# Minibinder substitutions against a MaoC-like domain

The target was a MaoC-like domain-containing protein from Pseudonocardiaceae. Its site comprised an exposed β-strand edge and the neighbouring helices and loops.

Target sequence: MSAAEPADRVAAVGDELPPFTAVADPEHMKTIAALLGDPNMIHLDPNVSAALGFGERVVNQGPINLGWVHTMLVRWAGGADRVRSSRFRFRDNVFGGERVVAGGRVTAVGSGEIECEVWLDVERDGVVVRAVSGTAVVARVGRA

Starting 64-residue minibinder: MPEIVVEIEFKPDDDDGDDDVEVTIKISSSDGKSAKKHFKLPSKSIGNGVYFFFIFKFLFSFFQ

Predicted complex (target, then binder):
């Protein structure tokens, strides 16, 4: 467990962001659907999925995958208000039960902002699959 | 499968001295579908995480 201090954002090109690890848990998918009030998320319920013949593995919804990357960014940046922009490309699915790692690397440092590449990787059958790739611009917290 | 790109931008809004943040979300797909949404949120909703609700609700509607 570590906490990023918002006032000390010293970065150099090539620095790795602290990773965020999660498991694609179908029960968490149900909780998120309930919080968002989105009835379409009910179709990813294991009981509904089993009745439709998909078995016990659900496909994780893209916004959840994006949410893990954004969580990593927010933790590193020291607040969601410090993530000025982000761009995500969805490359592959994540299935229920899979372990994912959100990661990133600093690609540029400007006077008021830091640019990063970011990703979400899943280990599948001994191979790393990149489910999400992207970029982000993070406010450079005043060191003063 | 189609390539989906999501862009999210946060801009401060200083118009009337309120501490608001403008959020723009653009979604596009290689099969030609696209969507755009613009929100104005209090900046404290960013600091306490409430903004997740609005952004991800919009994203889930597109992915449905």
């Amino acid at each position: 467990m570590s906490a990023a201090e918002p006032a000390d954002r010293v970065a150099a090109v090539g620095d790795e962001l602290p990773p965020f690890t999660a498991v694609a848990d179908p029960e968490h998918m149900k909780t998120i659907a309930a919080l968002l009030g989105d009835p379409n998320m009910i179709h990813l319920d294991p009981n509904v999925s089993a009745a439709l013949g998909f078995g016990e593995r659900v496909v994780n919804q893209g916004p959840i995958n994006l949410g893990w990357v954004h969580t990593m960014l927010v933790r590193w940046a020291g607040g969601a208000d410090r993530v000025r922009s982000s761009r995500f490309r969805f490359r592959d699915n994540v299935f229920g039960g899979e372990r994912v790692v959100a990661g990133g690397r600093v690609t540029a440092v400007g006077s008021g902002e830091i640019e990063c590449e970011v990703w979400l990787d899943v280990e599948r059958d001994g191979v790393v699959v990149r489910a999400v790739s992207g970029t982000a611009v993070v406010a450079r917290v005043g060191r003063a | 499968m189609p390539e989906i790109v999501v862009e999210i931008e946060f801009k401060p809004d200083d118009d009337d001295g309120d501490d608001d943040v403008e959020v723009t979300i653009k979604i596009s797909s290689s099969d030609g579908k696209s969507a755009k949404k613009h929100f104005k949120l209090p900046s404290k909703s960013i600091g306490n995480g409430v903004y997740f609700f609005f952004i991800f609700k919009f994203l889930f509607s597109f992915f449905q």

The binder's first strand paired with target Arg84 to Phe90, while its second helix lay across target Leu36, Pro63 and His70. All structures and changes in binding were computed, not measured. A script chose the substitutions, making each candidate from the running best.

## The helices and the paired strand

The first candidate combined p.Ile46Leu and p.Phe52Trp. In the binder's first helix, Ile46 had rested on target Ala80 and Asp81; in the second, Phe52 had only grazed target His70. Honestly, the double mutant looked like an improvement in the predictions, and it became the running best. Leu46 kept the same partners, while Trp52 covered target Leu66, Gly67 and His70. The larger ring plausibly filled spare room, although neither substitution was tested alone.

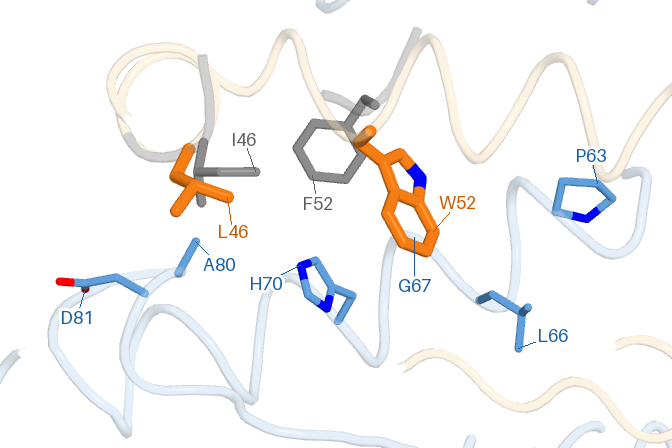
The p.Phe52Trp and p.Ile46Leu sites near target Leu66, Gly67, His70, Ala80 and Asp81, with old side chains gray, new ones orange and target residues blue. In every panel, a dashed line is a polar contact in that particular model; the text follows the consensus of the predictions, so the two can differ.

Next came p.Glu9Asp, in the paired strand, and p.Phe63Trp, at the end of the second helix. Glu9 had touched target Ser85, and Phe63 target Gly62, Pro63 and Phe90. With both, predicted binding held steady, and the running best stood. The shorter Asp9 only brushed target Arg84 and Ser85. Trp63 reached the same three residues as before, so its extra bulk apparently bought little.

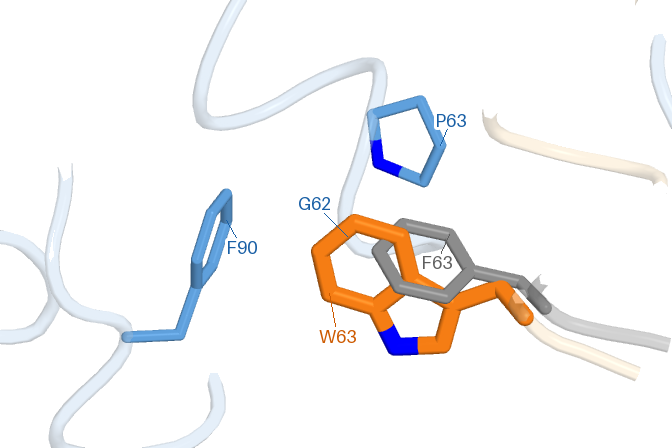
The p.Phe63Trp site with target Gly62, Pro63 and Phe90.

The substitution p.Ile8Ser altered a strand residue whose backbone hydrogen-bonded to target Ser86. Swapped into the running best, it impaired predicted binding and was dropped. Ser8 kept that bond and added another to Ser86, but binder Glu9 lost contact with target Ser85, and binder Tyr51 with target Ala80. Isoleucine's branched, nonpolar side chain may have braced the strand in a way an extra hydrogen bond could not replace.

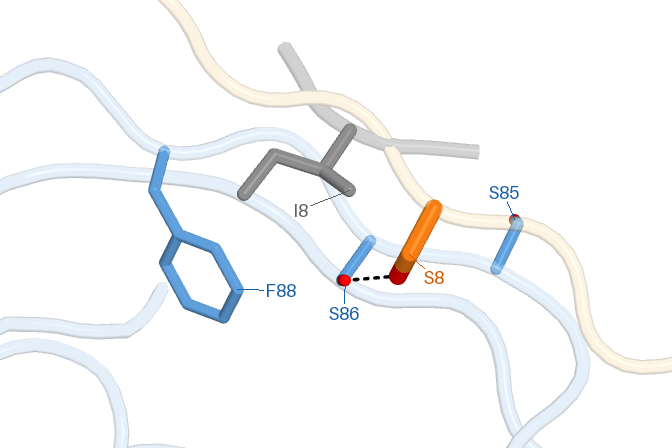
The p.Ile8Ser site with target Ser85, Ser86 and Phe88.

Another candidate, p.Phe63Leu, replaced the ring lying against target Gly62, Pro63 and Phe90. Following this substitution, the binder was predicted to bind about as strongly as before, and Phe63 stayed. Leu63 still met target Pro63 and Phe90, though not Gly62, and binder Val6 lost its contact with Phe90. An aromatic ring seemed unnecessary here.

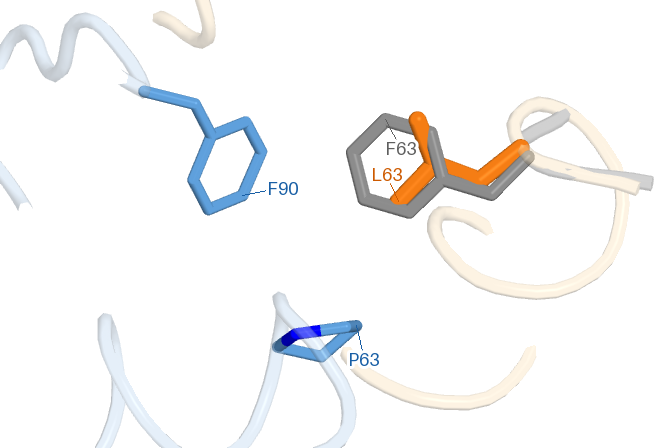
The p.Phe63Leu site with target Pro63 and Phe90.

The substitutions p.Glu3Asn, p.Phe56Tyr, p.Phe63Thr and p.Gln64Glu arrived together. Glu3 had formed a salt bridge with target Arg89. Phe56 had lain on target Pro63 and Ile64, Phe63 on target Gly62, Pro63 and Phe90, and Gln64 had skimmed target Phe54. This mutant looked like a step backward in the model and was discarded. Neutral Asn3 lost the salt bridge, Thr63 and Glu64 made no lasting contact, and Tyr56 touched target Leu36 and Pro63. Lost charge pairing and lost nonpolar packing were both plausible causes.

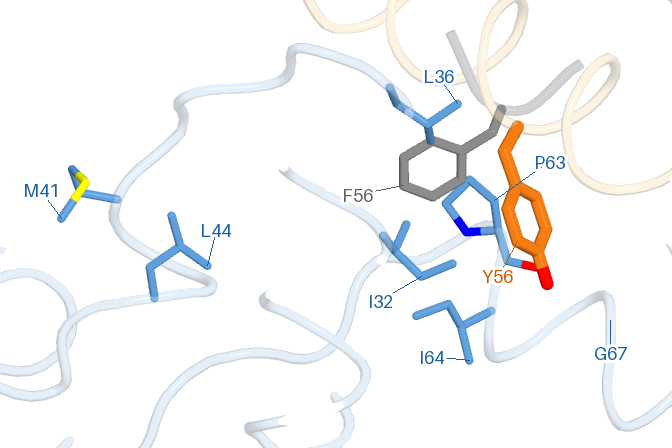
The p.Phe56Tyr site with target residues including Leu36, Pro63 and Ile64.

The next candidate carried p.Ile8Val, p.Phe10Leu, p.Asp14Pro and p.Leu46Tyr. Ile8 and Phe10 had made backbone bonds to target Ser86 and Arg84, with Phe10 also against target His70. Leu46 had touched target Ala80 and Asp81, while Asp14 sat in a loop without steady contact. With these four, predicted binding weakened, so none was kept. The backbone bonds survived and Pro14 stayed clear, but Leu10 missed His70, Tyr46 missed Ala80, and binder Trp52 lost target Gly67. Looser packing around the target helix may have been responsible.

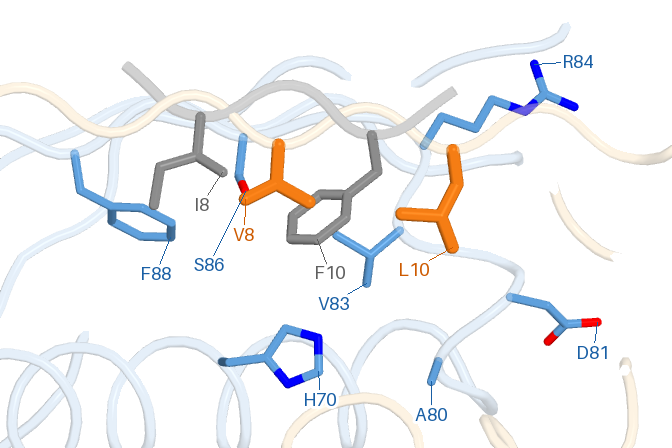
The p.Phe10Leu and p.Ile8Val sites with target His70, Arg84, Ser86 and Phe88.

## The patch around target Pro63

The substitution p.Phe56Met exchanged the ring that sat on target Pro63 and Ile64. Placed in the running best, it boosted predicted binding and was carried forward. Met56 touched the same two residues, while contact with target Phe90 passed from binder Val6 to Met1. The contacts alone did not explain the gain, but a slim, flexible side chain may have fitted this nonpolar patch better than a rigid ring.

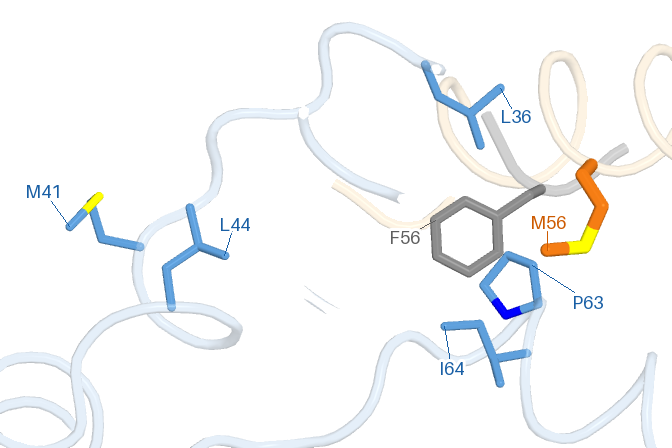
The p.Phe56Met site with target Leu36, Pro63 and Ile64.

At the binder's C-terminus, p.Phe63Met was paired with p.Gln64Asn. Phe63 had been against target Pro63 and Phe90, and Gln64 had hydrogen-bonded to target Asp38. Following both substitutions, the binder was expected to hold the target about as strongly as before, and the running best was unchanged. Met63 preserved both contacts, while the shorter Asn64 let go of Asp38, suggesting that this terminal bond contributed little.

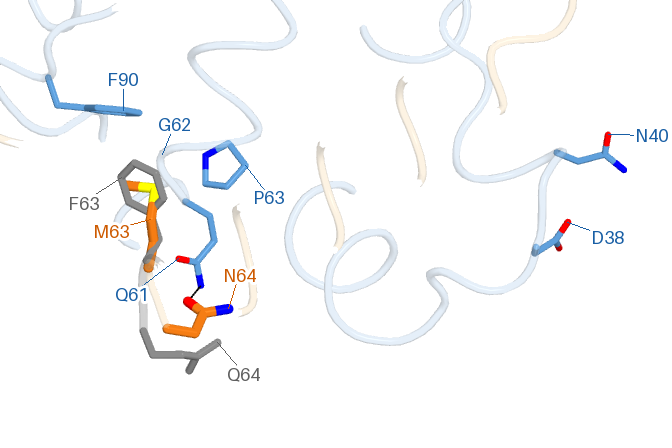
The p.Phe63Met and p.Gln64Asn sites with target Asp38, Pro63 and Phe90.

## The strand edge and its surroundings

One candidate joined p.Ile4Leu, p.Ile8Leu, p.Phe10Trp and p.Tyr51His. The three strand residues had made backbone bonds to target Phe90, Ser86 and Arg84, respectively, with Ile4 also packed against Phe90 and Phe10 against target His70 and Arg84. Tyr51 had hydrogen-bonded to His70 and leaned on it and target Ala80. Honestly, the mutant looked like a large step backward in the predictions, and it was abandoned. Leu4 kept its contacts, Leu8 added target Phe88, and Trp10 added target Val83 and Ser85, but His51 scarcely reached either former partner. Losing the tyrosine's reach, or crowding the strand, could have outweighed those additions.

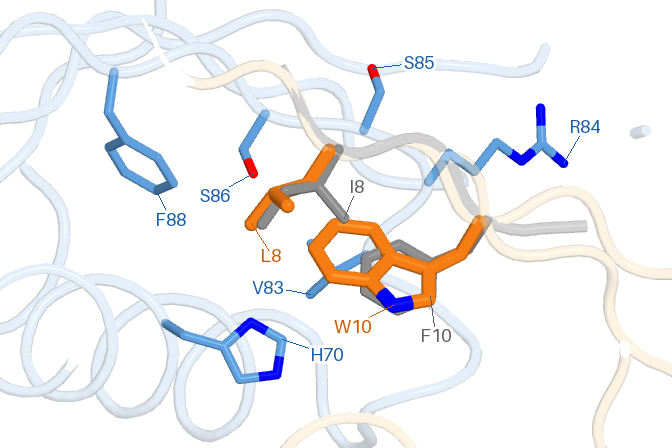
The p.Phe10Trp and p.Ile8Leu sites with target His70, Val83, Arg84, Ser85, Ser86 and Phe88.

In the binder's second strand, p.Ser29Ala changed a residue with no steady target contact. With this substitution, computed binding held steady, and Ser29 was retained. Ala29 also stayed off the interface. Binder Met1 lost target Phe90, apparently at little cost.

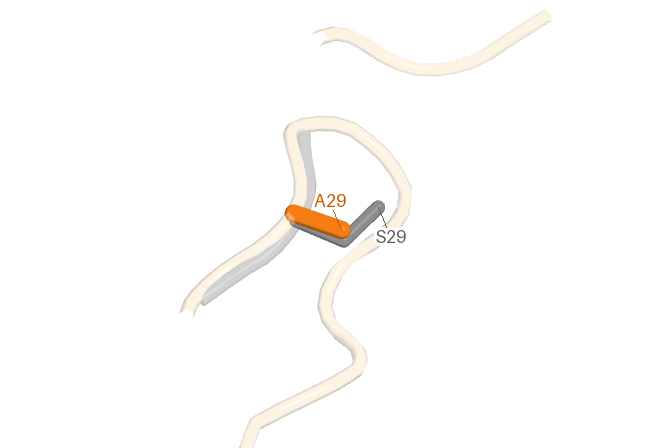
The p.Ser29Ala site, with no target residue close enough to be drawn.

Then p.Met1Arg came with p.Phe60Tyr. The N-terminal Met1 had touched target Phe90, and the helical Phe60 target Ile32, Leu36, Asp38, Gln61 and Pro63. Swapped into the running best, the pair made no clear difference to predicted binding and was not adopted. Arg1 found no stable partner, and Tyr60 kept only target Leu36, Gln61 and Pro63, while binder Phe63 gained target Gly62. The added hydroxyl seemed to offer no advantage.

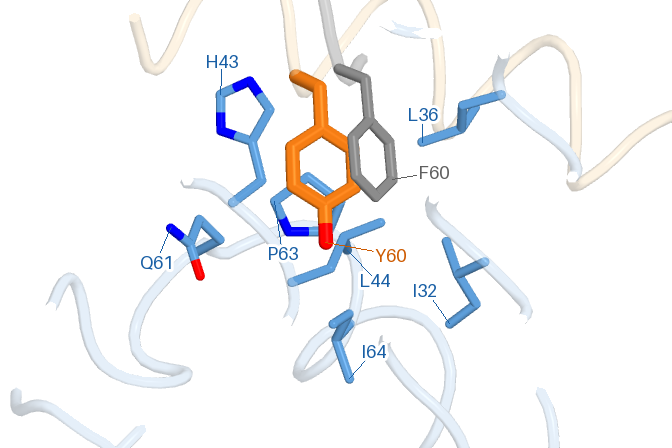
The p.Phe60Tyr site with target Ile32, Leu36, Gln61 and Pro63.

A further candidate combined p.Ile8Gly with p.Lys57His. Ile8 had supplied the backbone bond to target Ser86, and Lys57, in the second helix, had just brushed target Leu36. Following these substitutions, the binder was predicted to bind far more weakly, and both were dropped. Gly8 and His57 kept those same contacts, which therefore explained little. Glycine's flexibility and missing side chain probably undermined the strand, in line with the serine result, though His57 could have contributed.

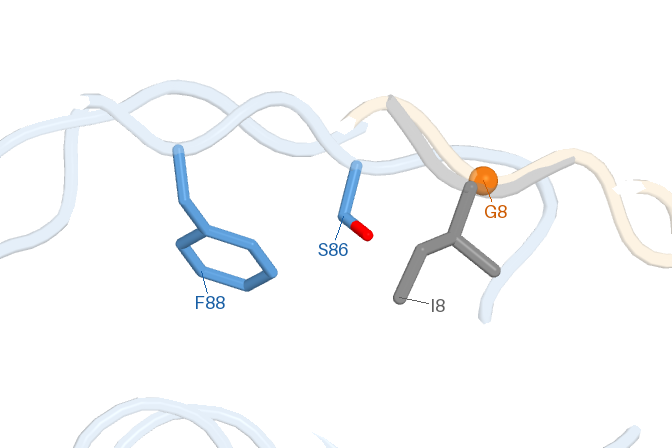
The p.Ile8Gly site with target Ser86 and Phe88.

## The flank around target Leu36

The next set comprised p.Glu9His, p.Phe10Gly, p.Phe53His and p.Leu59Ile. Glu9 had touched target Ser85, and Phe10 target His70 and Arg84. In the second helix, Phe53 had rested on target Leu36, and Leu59 on target Pro63. In the model, this mutant looked like a major step backward and went no further. His9 and Ile59 kept their partners, but Gly10 retained only its backbone bond and His53 merely grazed target Leu36 and Leu52. The binder shifted, and its Phe60 lost target Ile32 and Asp38. Removing two nonpolar rings may have unseated it.

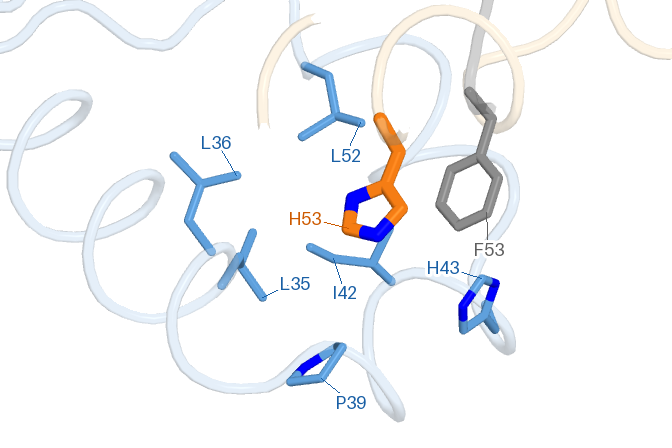
The p.Phe53His site with target Leu35, Leu36 and Leu52.

On its own, p.Phe53Trp enlarged the ring resting on target Leu36. With tryptophan there, modelled binding held steady, and Phe53 remained. Trp53 still touched only Leu36, suggesting that the additional ring surface went unused.

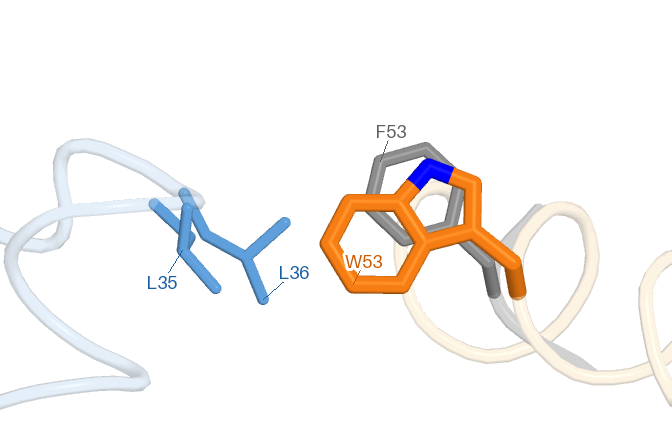
The p.Phe53Trp site with target Leu35 and Leu36.

The pair p.Phe63Met and p.Gln64Asn returned, now with p.Asp20Asn and p.Glu22Thr. Phe63 had contacted target Pro63 and Phe90, and Gln64 target Asp38. Asp20 and Glu22, in the second strand, had no steady target contacts. Introduced into the running best, the four boosted predicted binding and were all kept. Met63 touched target Pro63, while the other three stayed off the target. Since the C-terminal pair alone had been neutral, the second-strand substitutions seemed to matter, perhaps by removing negative charge or steadying the sheet. The contacts did not show how.

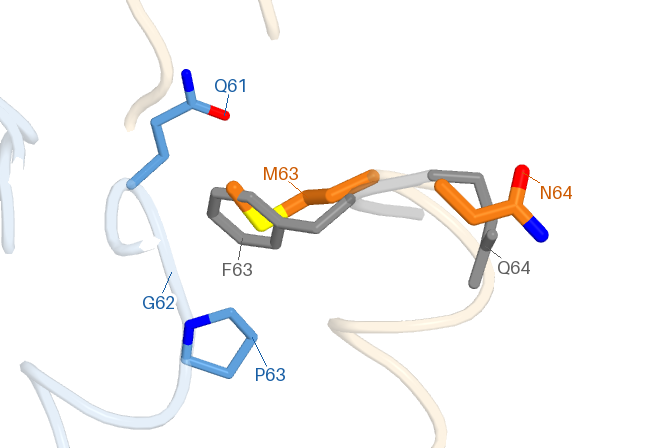
The p.Phe63Met and p.Gln64Asn sites with target Gln61, Gly62 and Pro63.

Next, p.Leu41Ile accompanied p.Phe60Leu. Leu41, in the third strand, had lain away from the interface, while Phe60 had by then settled against target Leu36, Phe54, Pro63 and Ile64. Following the two substitutions, the binder was predicted to bind more strongly, and it became the running best. Ile41 remained out of contact, Leu60 met target Leu36, Asp38, Gln61 and Pro63, and binder Trp52 gained a hydrogen bond to the backbone of target Pro63. A smaller residue at 60 may have let the helix seat better, though Ile41 could have helped within the fold.

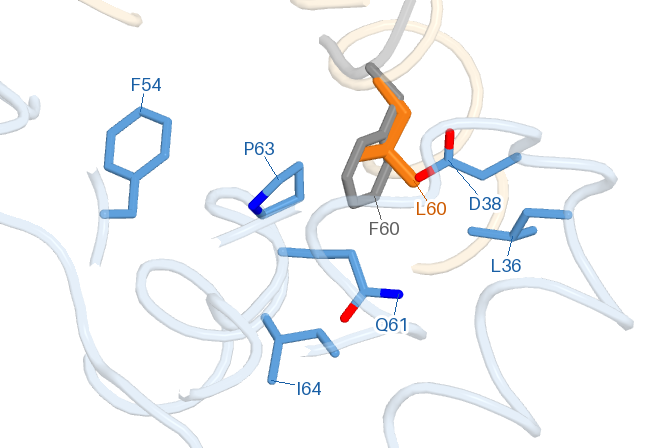
The p.Phe60Leu site with target Leu36, Asp38, Gln61 and Pro63.

The substitution p.Phe53Leu removed the ring that lay on target Leu36. Honestly, this mutant looked like a wash in the predictions, so the running best stood. Leu53 touched target Leu35 instead, apparently trading one nonpolar contact for a comparable one.

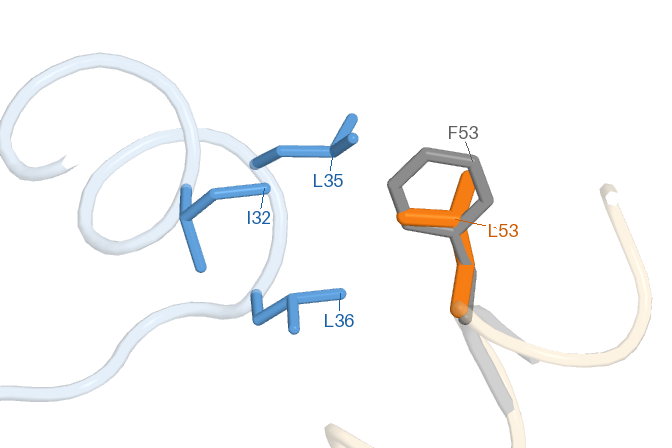
The p.Phe53Leu site with target Ile32, Leu35 and Leu36.

## The whole interface

The best design overall was the candidate that added p.Leu41Ile and p.Phe60Leu. It also carried p.Asp20Asn, p.Glu22Thr, p.Ile46Leu, p.Phe52Trp, p.Phe56Met, p.Phe63Met and p.Gln64Asn. Its predicted binding was far better than the starting design's, and its interface was modelled with confidence.

Final sequence: MPEIVVEIEFKPDDDDGDDNVTVTIKISSSDGKSAKKHFKIPSKSLGNGVYWFFIMKFLLSFMN

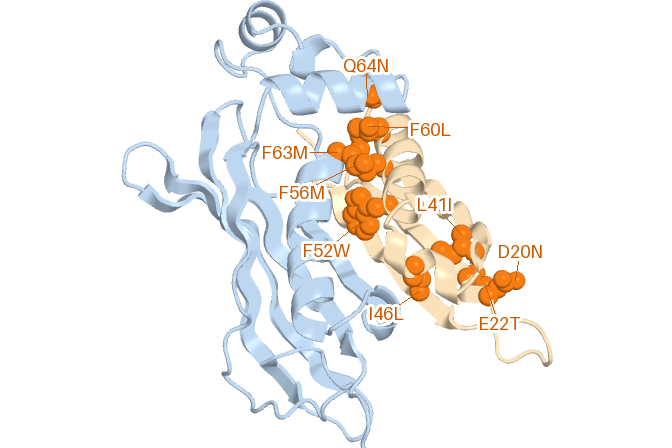
The final complex, with the target pale blue, the binder pale orange and side chains that differ from the start as orange spheres.

Along the target's strand edge, the predictions favored backbone pairing through binder Ile4, Val6, Ile8 and Phe10, with acidic Glu3 and Glu7 facing target Arg89 and Arg87. Around target His70, they favored aromatic residues at binder positions 10, 51 and 52, the latter two also donating or sharing hydrogen bonds, with Leu46 alongside on target Ala80.

Near target Pro63 and Leu36, they favored nonaromatic, nonpolar side chains: Met56 most clearly, and Leu60 alongside the unchanged Leu59. Binder positions 53 and 63 accepted several sizeable nonpolar residues. The predictions disfavored serine at binder position 8. Glycine at 8 or 10, histidine at 51 or 53, and loss of the Glu3 salt bridge also looked worth avoiding, although each was seen only in combination with other substitutions.